# A minibinder against a gammaproteobacterial DUF3718 protein

The starting design was a 73-residue minibinder that laid two helices and their connecting loop across an arginine-rich face of its target, a DUF3718 domain-containing protein from Gammaproteobacteria.

Target sequence: MKSFILGSLIAATAVAGVSFSQPAKAQNELALSLCTYVQGDDTMRLRKKLRDSRVRMRDVYSGIQCNGQSLLQFAMTNGSNEIGTFMVGRLSVDDLASSGDYQWAQQNGHGGSPIAAAIKERAGL

Starting binder: SSEEELEREAAEAEAFLEYADVEFSSDEPTSVDNLRDTIEEFRAENPDAPLSPRARRLLRRLERRLRRLEAQQ

In silico complex, binder last:
């Protein structure tokens, strides 16, 4: 469903209408790495991966799922509190407030999670 | 060589600081803890890296931002 928009190439003047999407293989490798580091609470490797890939957490967060969960949900599921609170600090306040991750935590037994507390504090929930 | 090593260390330190500067842009509320941890990580990973004038300016900018945020607590 995600759109890497690959439009038909319009040879003459398509430069202004070209969508810039990451290749699917590169996105899969990034997602796999981030999911792996979140599972292991490996904040240092996650930070390095973001730097080496030249992406901000806020720019890739919504496009990555780990076993059908968002990165923060996956962190809560795995008790990965260091990397989870790190990621909360790097996401926009508006995106945290609208992500549904805090509500998910309450509904899925993670209401006592330090990560849920961090989301509530930063997003003003 | 030793000179090549120093150049690589300087480039890595500058890349770290460039990324950090983007991460902590003034357009978003900044977590004090995350900014502090980032500067500490920089120092731990780059303890003696030779810093270009640009890298020094970037580091000073991050440090000033941290001091301002800490003063607001």
């Amino acid at each position: 469903m995600k759109s890497f928009i690959l439009g038909s190439l319009i040879a003459a003047t398509a430069v202004a209408g070209v969508s810039f999407s990451q290749p699917a293989k590169a996105q899969n490798e990034l997602a796999l790495s981030l999911c792996t580091y979140v599972q292991g609470d490996d904040t240092m490797r996650l930070r390095k991966k973001l730097r080496d890939s030249r992406v901000r957490m806020r720019d890739v967060y919504s496009g990555i799922q780990c076993n059908g969960q968002s990165l923060l949900q996956f962190a809560m599921t795995n008790g990965s509190n260091e990397i989870g609170t790190f990621m909360v600090g790097r996401l926009s306040v508006d995106d945290l407030a609208s992500s549904g991750d805090y509500q998910w935590a309450q509904q899925n037994g993670h209401g006592g999670s330090p990560i849920a507390a961090a989301i509530k504090e930063r997003a003003g929930l | 060589s030793s000179e090549e090593e120093l150049e690589r260390e300087a480039a890595e330190a500058e890349a770290f600081l460039e990324y950090a500067d983007v991460e902590f842009s003034s357009d978003e509320p900044t977590s004090v803890d995350n900014l502090r941890d980032t500067i500490e990580e920089f120092r731990a990973e780059n303890p003696d890296a030779p810093l270009s004038p640009r890298a020094r300016r970037l580091l000073r900018r991050l440090e000033r931002r941290l001091r301002r945020l800490e003063a607001q607590q």

Helix 1 of the binder reached the target's Leu50, Arg51, Val55, Arg58 and Arg90. The loop met target Arg58 and Ser92, and helix 2 faced target Arg47, Arg51, Gly89 and Arg90. Every structure here, and every gain, loss or tie in binding, was computed rather than measured.

## The helix faces and the target's arginines

Y19R replaced the binder's Tyr19, which packed against target Leu50, Arg51 and Val55 and hydrogen-bonded to the Val55 backbone. This variant was a weaker predicted binder than the starting design and had no reliable pose. It probably suffered from trading a fitted ring for a positive charge among arginines.

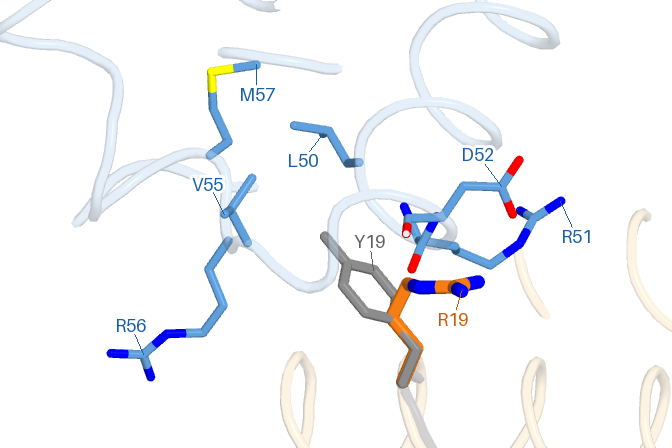
Y19R overlaid on the earlier pose near target Leu50, Arg51 and Val55, with the old side chain gray, the new one orange and target residues blue. Each close-up shows one of several predicted models, with close polar atoms joined by dashes; the text counts only contacts that most of the models share.

E23G stripped the side chain from binder Glu23, which formed salt bridges with target Arg58 and Arg90 and a backbone hydrogen bond to Arg58. We'd expect weaker binding than the running best's. The placement became uncertain, plausibly because glycine removes the charge pairing and loosens a helix.

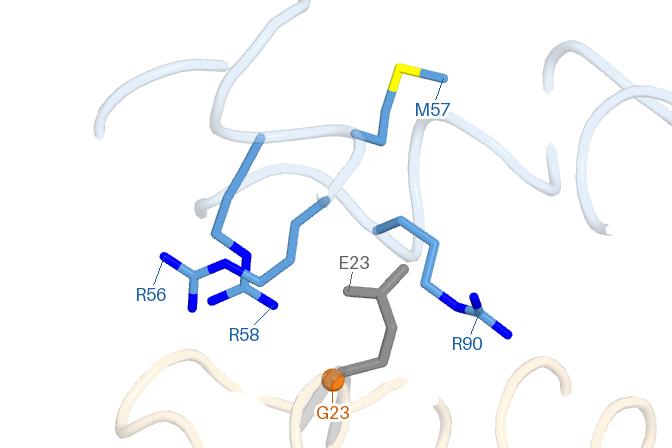
E23G overlaid on the earlier pose, beside target Arg58 and Arg90.

E41Y changed the binder glutamate that lay against target Arg47 and formed salt bridges with it and Arg51. With tyrosine introduced, predicted affinity fell sharply, and no dependable pose emerged. Lost charge, a bulky ring or both could have been responsible.

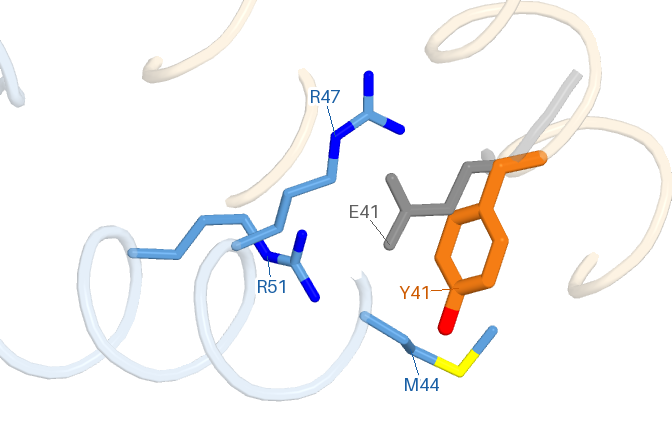
E41Y overlaid on the earlier pose, near target Met44, Arg47 and Arg51.

F24L+E41M altered that glutamate again, along with binder Phe24, which rested on target Arg90. Modelled binding stayed about where it was. Leu24 still touched Arg90, while Met41 gave up the salt bridges and packed against target Met44 and Arg47. The charge was therefore dispensable in this pairing, which suggests that tyrosine's shape had been part of the problem. The running best was kept.

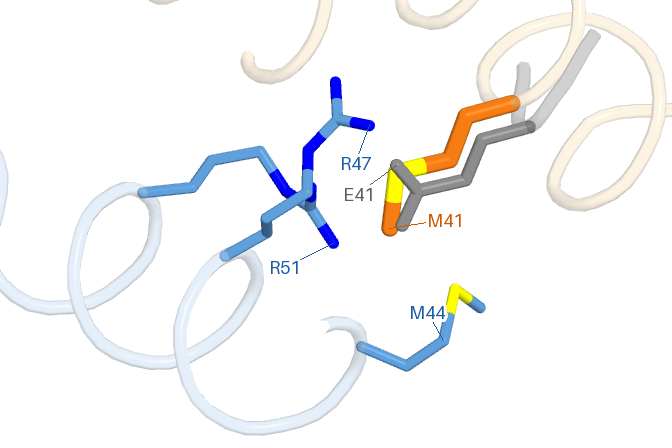
E41M with target Met44, Arg47 and Arg51.

Y19N+N34E removed the binder's tyrosine from the target's Leu50–Val55 patch and changed binder Asn34, which sat against target Gly89. The pair was predicted to make the binder bind worse. Without a trustworthy pose, I couldn't divide the blame between them.

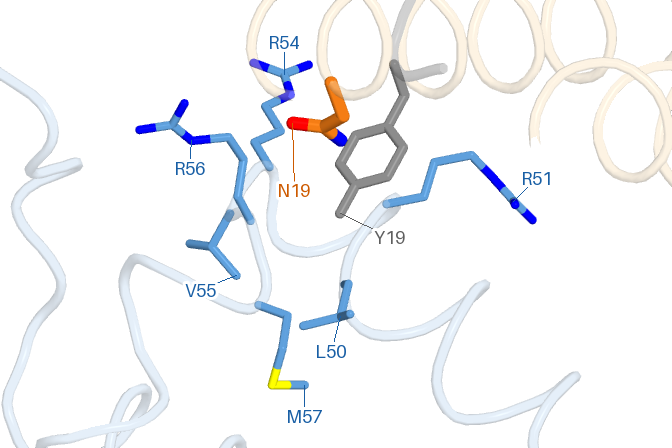
Y19N with target Leu50, Arg51 and Val55.

Y19I put a purely hydrophobic side chain on that same patch. It made a weaker computed binder than the running best, with no settled placement. Hydrophobicity alone seemed insufficient, perhaps because isoleucine lacks tyrosine's reach, flat face and hydroxyl.

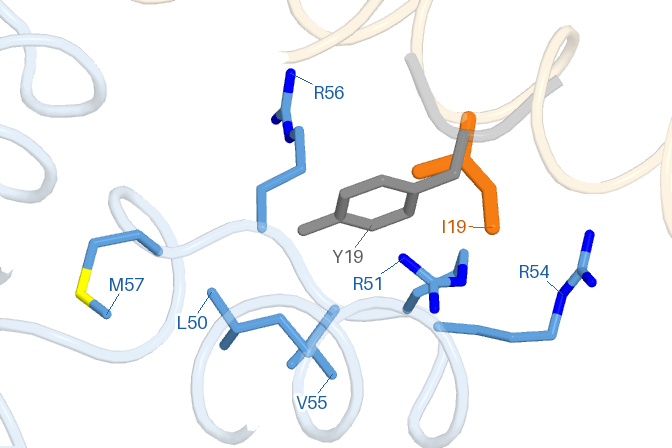
Y19I with target Leu50, Arg51 and Val55.

## Around the target's Gly89 and Arg90

N34H set an imidazole in place of the binder asparagine that touched target Gly89. Expected binding was weaker than the running best's, and the pose was unreliable. A rigid ring may fit poorly so close to the target's backbone.

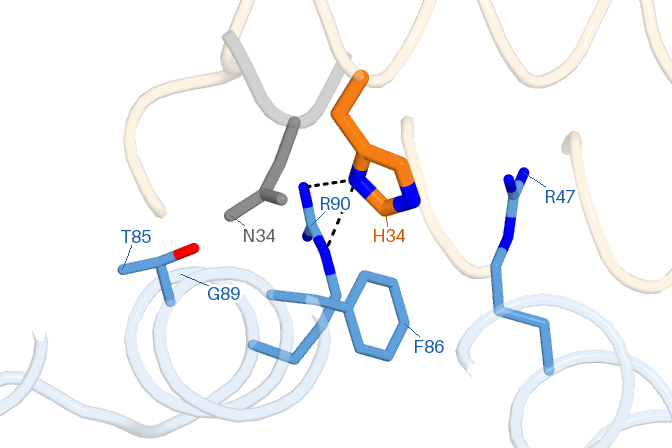
N34H with target Phe86, Gly89 and Arg90.

E12M+N34K changed the same asparagine together with binder Glu12, which had no consistent target contact. Predicted affinity fell, leaving the arrangement unresolved. Lysine near target Arg90 was the likelier culprit, though the two mutations weren't separated.

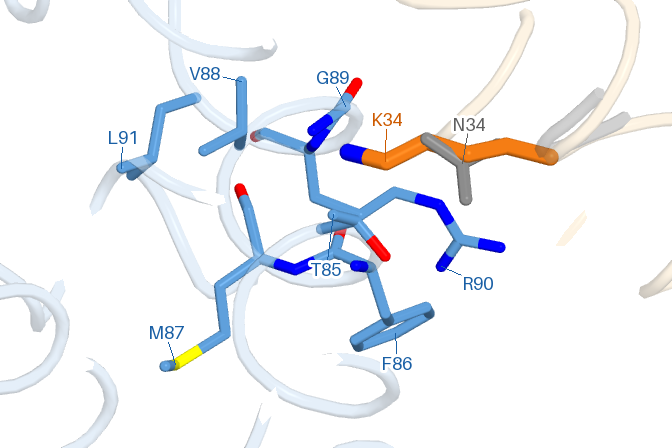
N34K overlaid on the earlier pose, near target Phe86, Gly89 and Arg90.

N34Q lengthened the binder's amide beside target Gly89 by one methylene. Modelled binding went up, and this variant became the running best. Gln34 hydrogen-bonded to the backbone of target Thr85 and Phe86, and also to Arg90, while packing against Phe86, Gly89 and Arg90. The extra length apparently brought the amide within range of partners that asparagine missed.

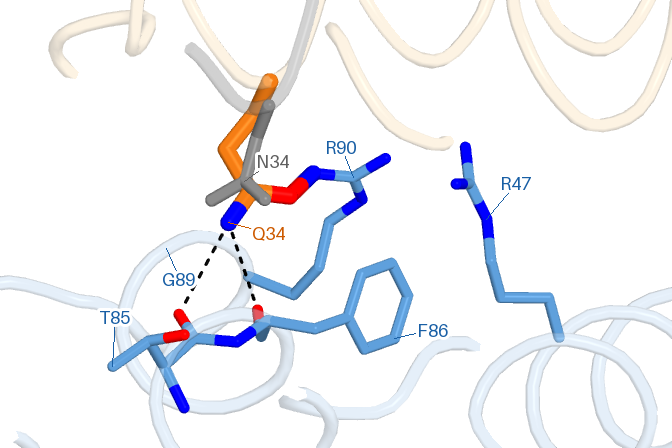
N34Q with target Thr85, Phe86, Gly89 and Arg90.

E23P replaced binder Glu23, which in the new running best packed against target Arg90 and formed a salt bridge with it. The prediction was much worse binding, with no credible pose. Like glycine, proline removes the carboxylate, and it probably also distorted helix 1.

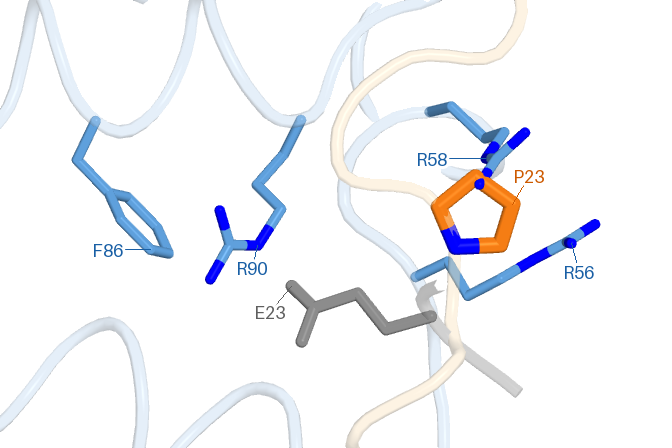
E23P overlaid on the earlier pose, near target Arg56, Arg58 and Arg90.

## The connecting loop and its neighbors

L6A+S31D changed binder Leu6 in helix 1 and Ser31 in the loop, neither of which touched the target consistently. This variant was a far stronger predicted binder and took over as the running best. Ala6 still made no steady contact, Asp31 lay against target Gly89, and binder Glu23 regained its salt bridge to target Arg58. Aspartate might cap helix 2 or complement the positive surface, but the contacts didn't fully explain so large a gain, and neither mutation was tested alone.

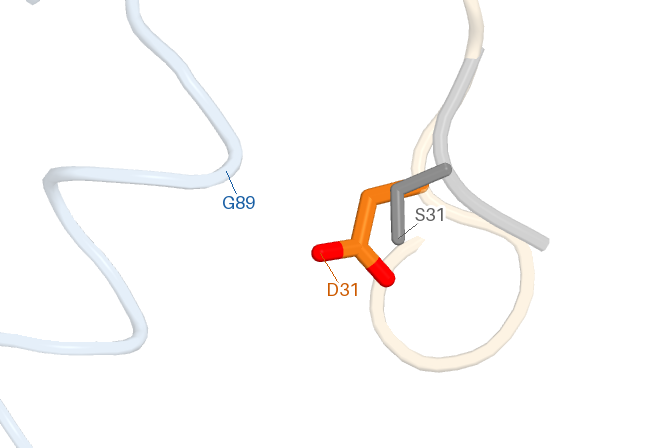
S31D beside target Gly89.

P29E+Q34E replaced binder Pro29, which packed on target Val93 and made a backbone hydrogen bond to Arg122, and put a charge on the binder's hydrogen-bonding Gln34. We'd expect weaker binding than the running best's. Glu29 formed a salt bridge with target Arg58, and Glu34 did so with Arg47 and Arg90. However, the hydrogen bonds to the target's Thr85 and Phe86 backbone disappeared, as did the Val93 packing and binder Glu28's contacts with target Ser92 and Val93. The added salt bridges apparently couldn't make up for the lost fit.

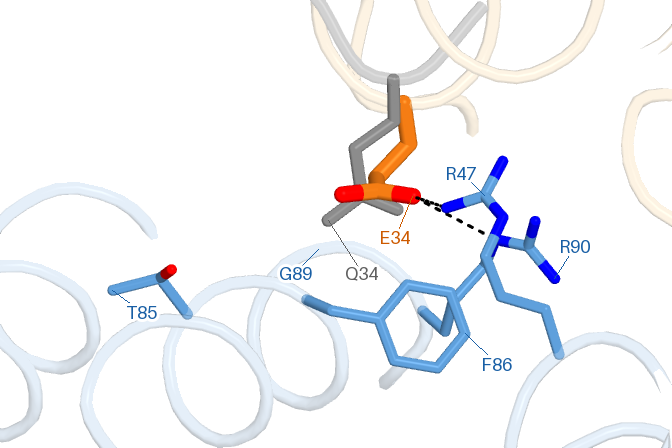
Q34E with target Arg47, Thr85, Phe86 and Arg90.

E28N+Q34E paired the same glutamine mutation with a change to binder Glu28, which lay on target Ser92 and hydrogen-bonded to the Val93 backbone. Computed affinity dropped steeply, and no pose could be trusted. Both sites may have suffered, since asparagine is shorter than glutamate and a carboxylate cannot donate hydrogen bonds as an amide does.

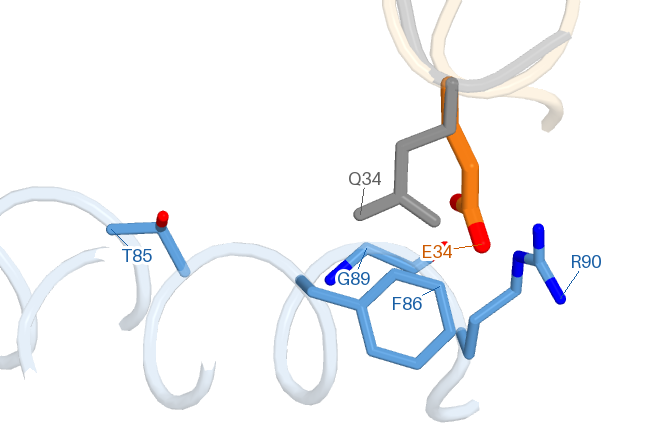
Q34E overlaid on the earlier pose, near target Thr85, Phe86 and Arg90.

## Helix 1 and the flanking contacts

V22T swapped a methyl for a hydroxyl on binder Val22, which only grazed target Arg56. Predicted binding went up, making this the running best. Thr22 made a backbone hydrogen bond to Arg56, and binder Glu23 now packed against that arginine too. Since the new bond came from the main chain, I suspect a small shift in how the helix sat.

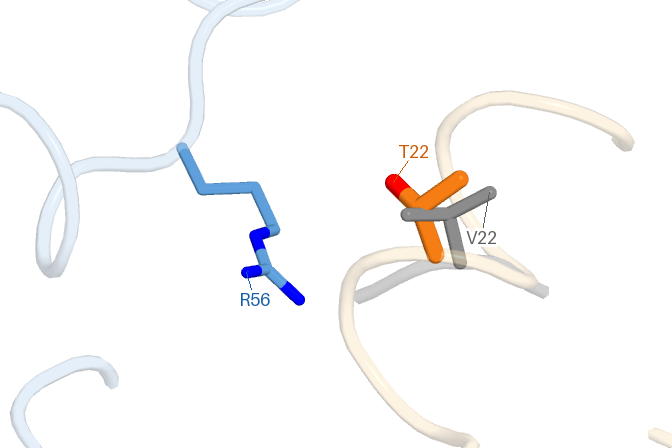
V22T beside target Arg56.

Y19W+E41L enlarged binder Tyr19, whose contacts by now included target Arg54, and removed binder Glu41's salt bridges to target Arg47 and Arg51. The pair was modelled to bind much worse and had no convincing placement. The indole may have been too large, or branched leucine less adaptable than methionine.

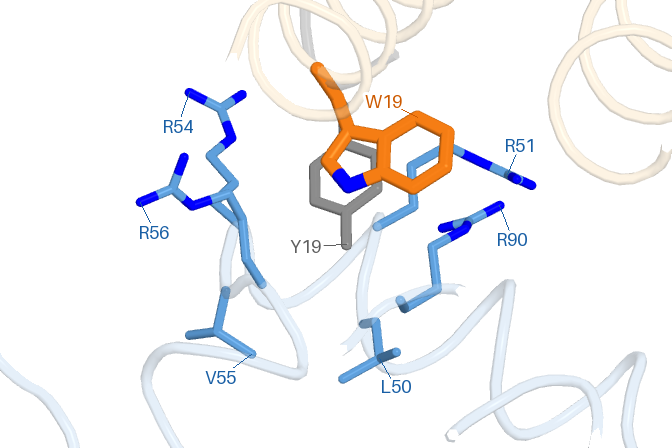
Y19W overlaid on the earlier pose, near target Leu50, Arg51, Arg54 and Val55.

F16M+E28D replaced binder Phe16, which rested on target Arg51, and shortened binder Glu28 at target Ser92 and Val93. This variant was a far weaker predicted binder than the running best, and its pose was indeterminate. Losing either the ring against the arginine or the glutamate's reach could account for that.

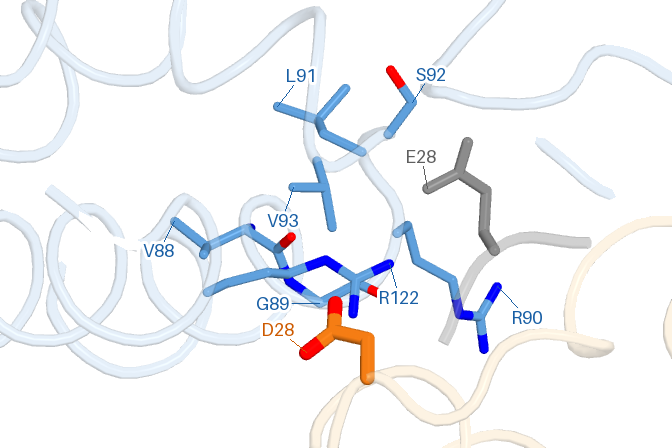
E28D overlaid on the earlier pose, near target Ser92, Val93 and Arg122.

## What the target wants from a binder

The best design overall carried L6A+V22T+S31D+N34Q. It had a confidently modelled interface and was predicted to bind far better than the start.

Final binder: SSEEEAEREAAEAEAFLEYADTEFSSDEPTDVDQLRDTIEEFRAENPDAPLSPRARRLLRRLERRLRRLEAQQ

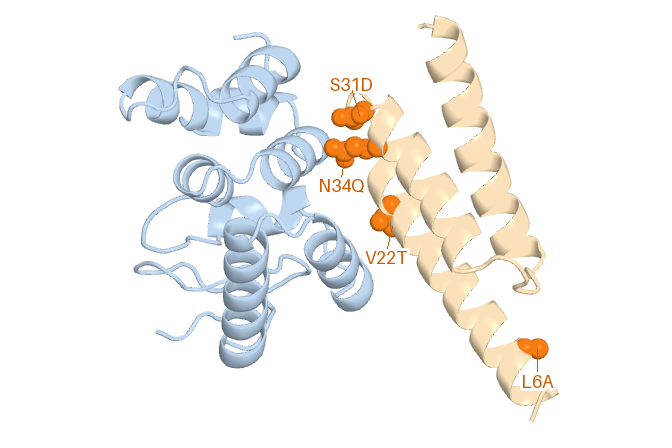
The final complex, with the target pale blue, the binder pale orange and side chains that differ from the start as orange spheres.

The predictions favored a binder that fitted among the target's arginines and reached its exposed backbone. That meant tyrosine at binder position 19, hydrogen-bonded to target Val55, and glutamine at 34, bonded to target Phe86 and Arg90. They also favored threonine at 22, glutamate at 23, and aspartate at 31 together with alanine at 6. Binder Phe16, Glu28 and Pro29 looked worth keeping, though each was changed only alongside another mutation.

Binder Glu41 and Glu45 paired with target Arg51, and binder Thr38 hydrogen-bonded to target Arg90, but positions 38 and 45 were never varied. Leucine at 24 with methionine at 41 was tolerated. The predictions argued against replacing the binder's Tyr19, putting glycine or proline at 23, tyrosine at 41, or histidine or a charge at 34. Even on this positive surface, they did not favor extra salt bridges that came at the cost of backbone hydrogen bonds and close packing.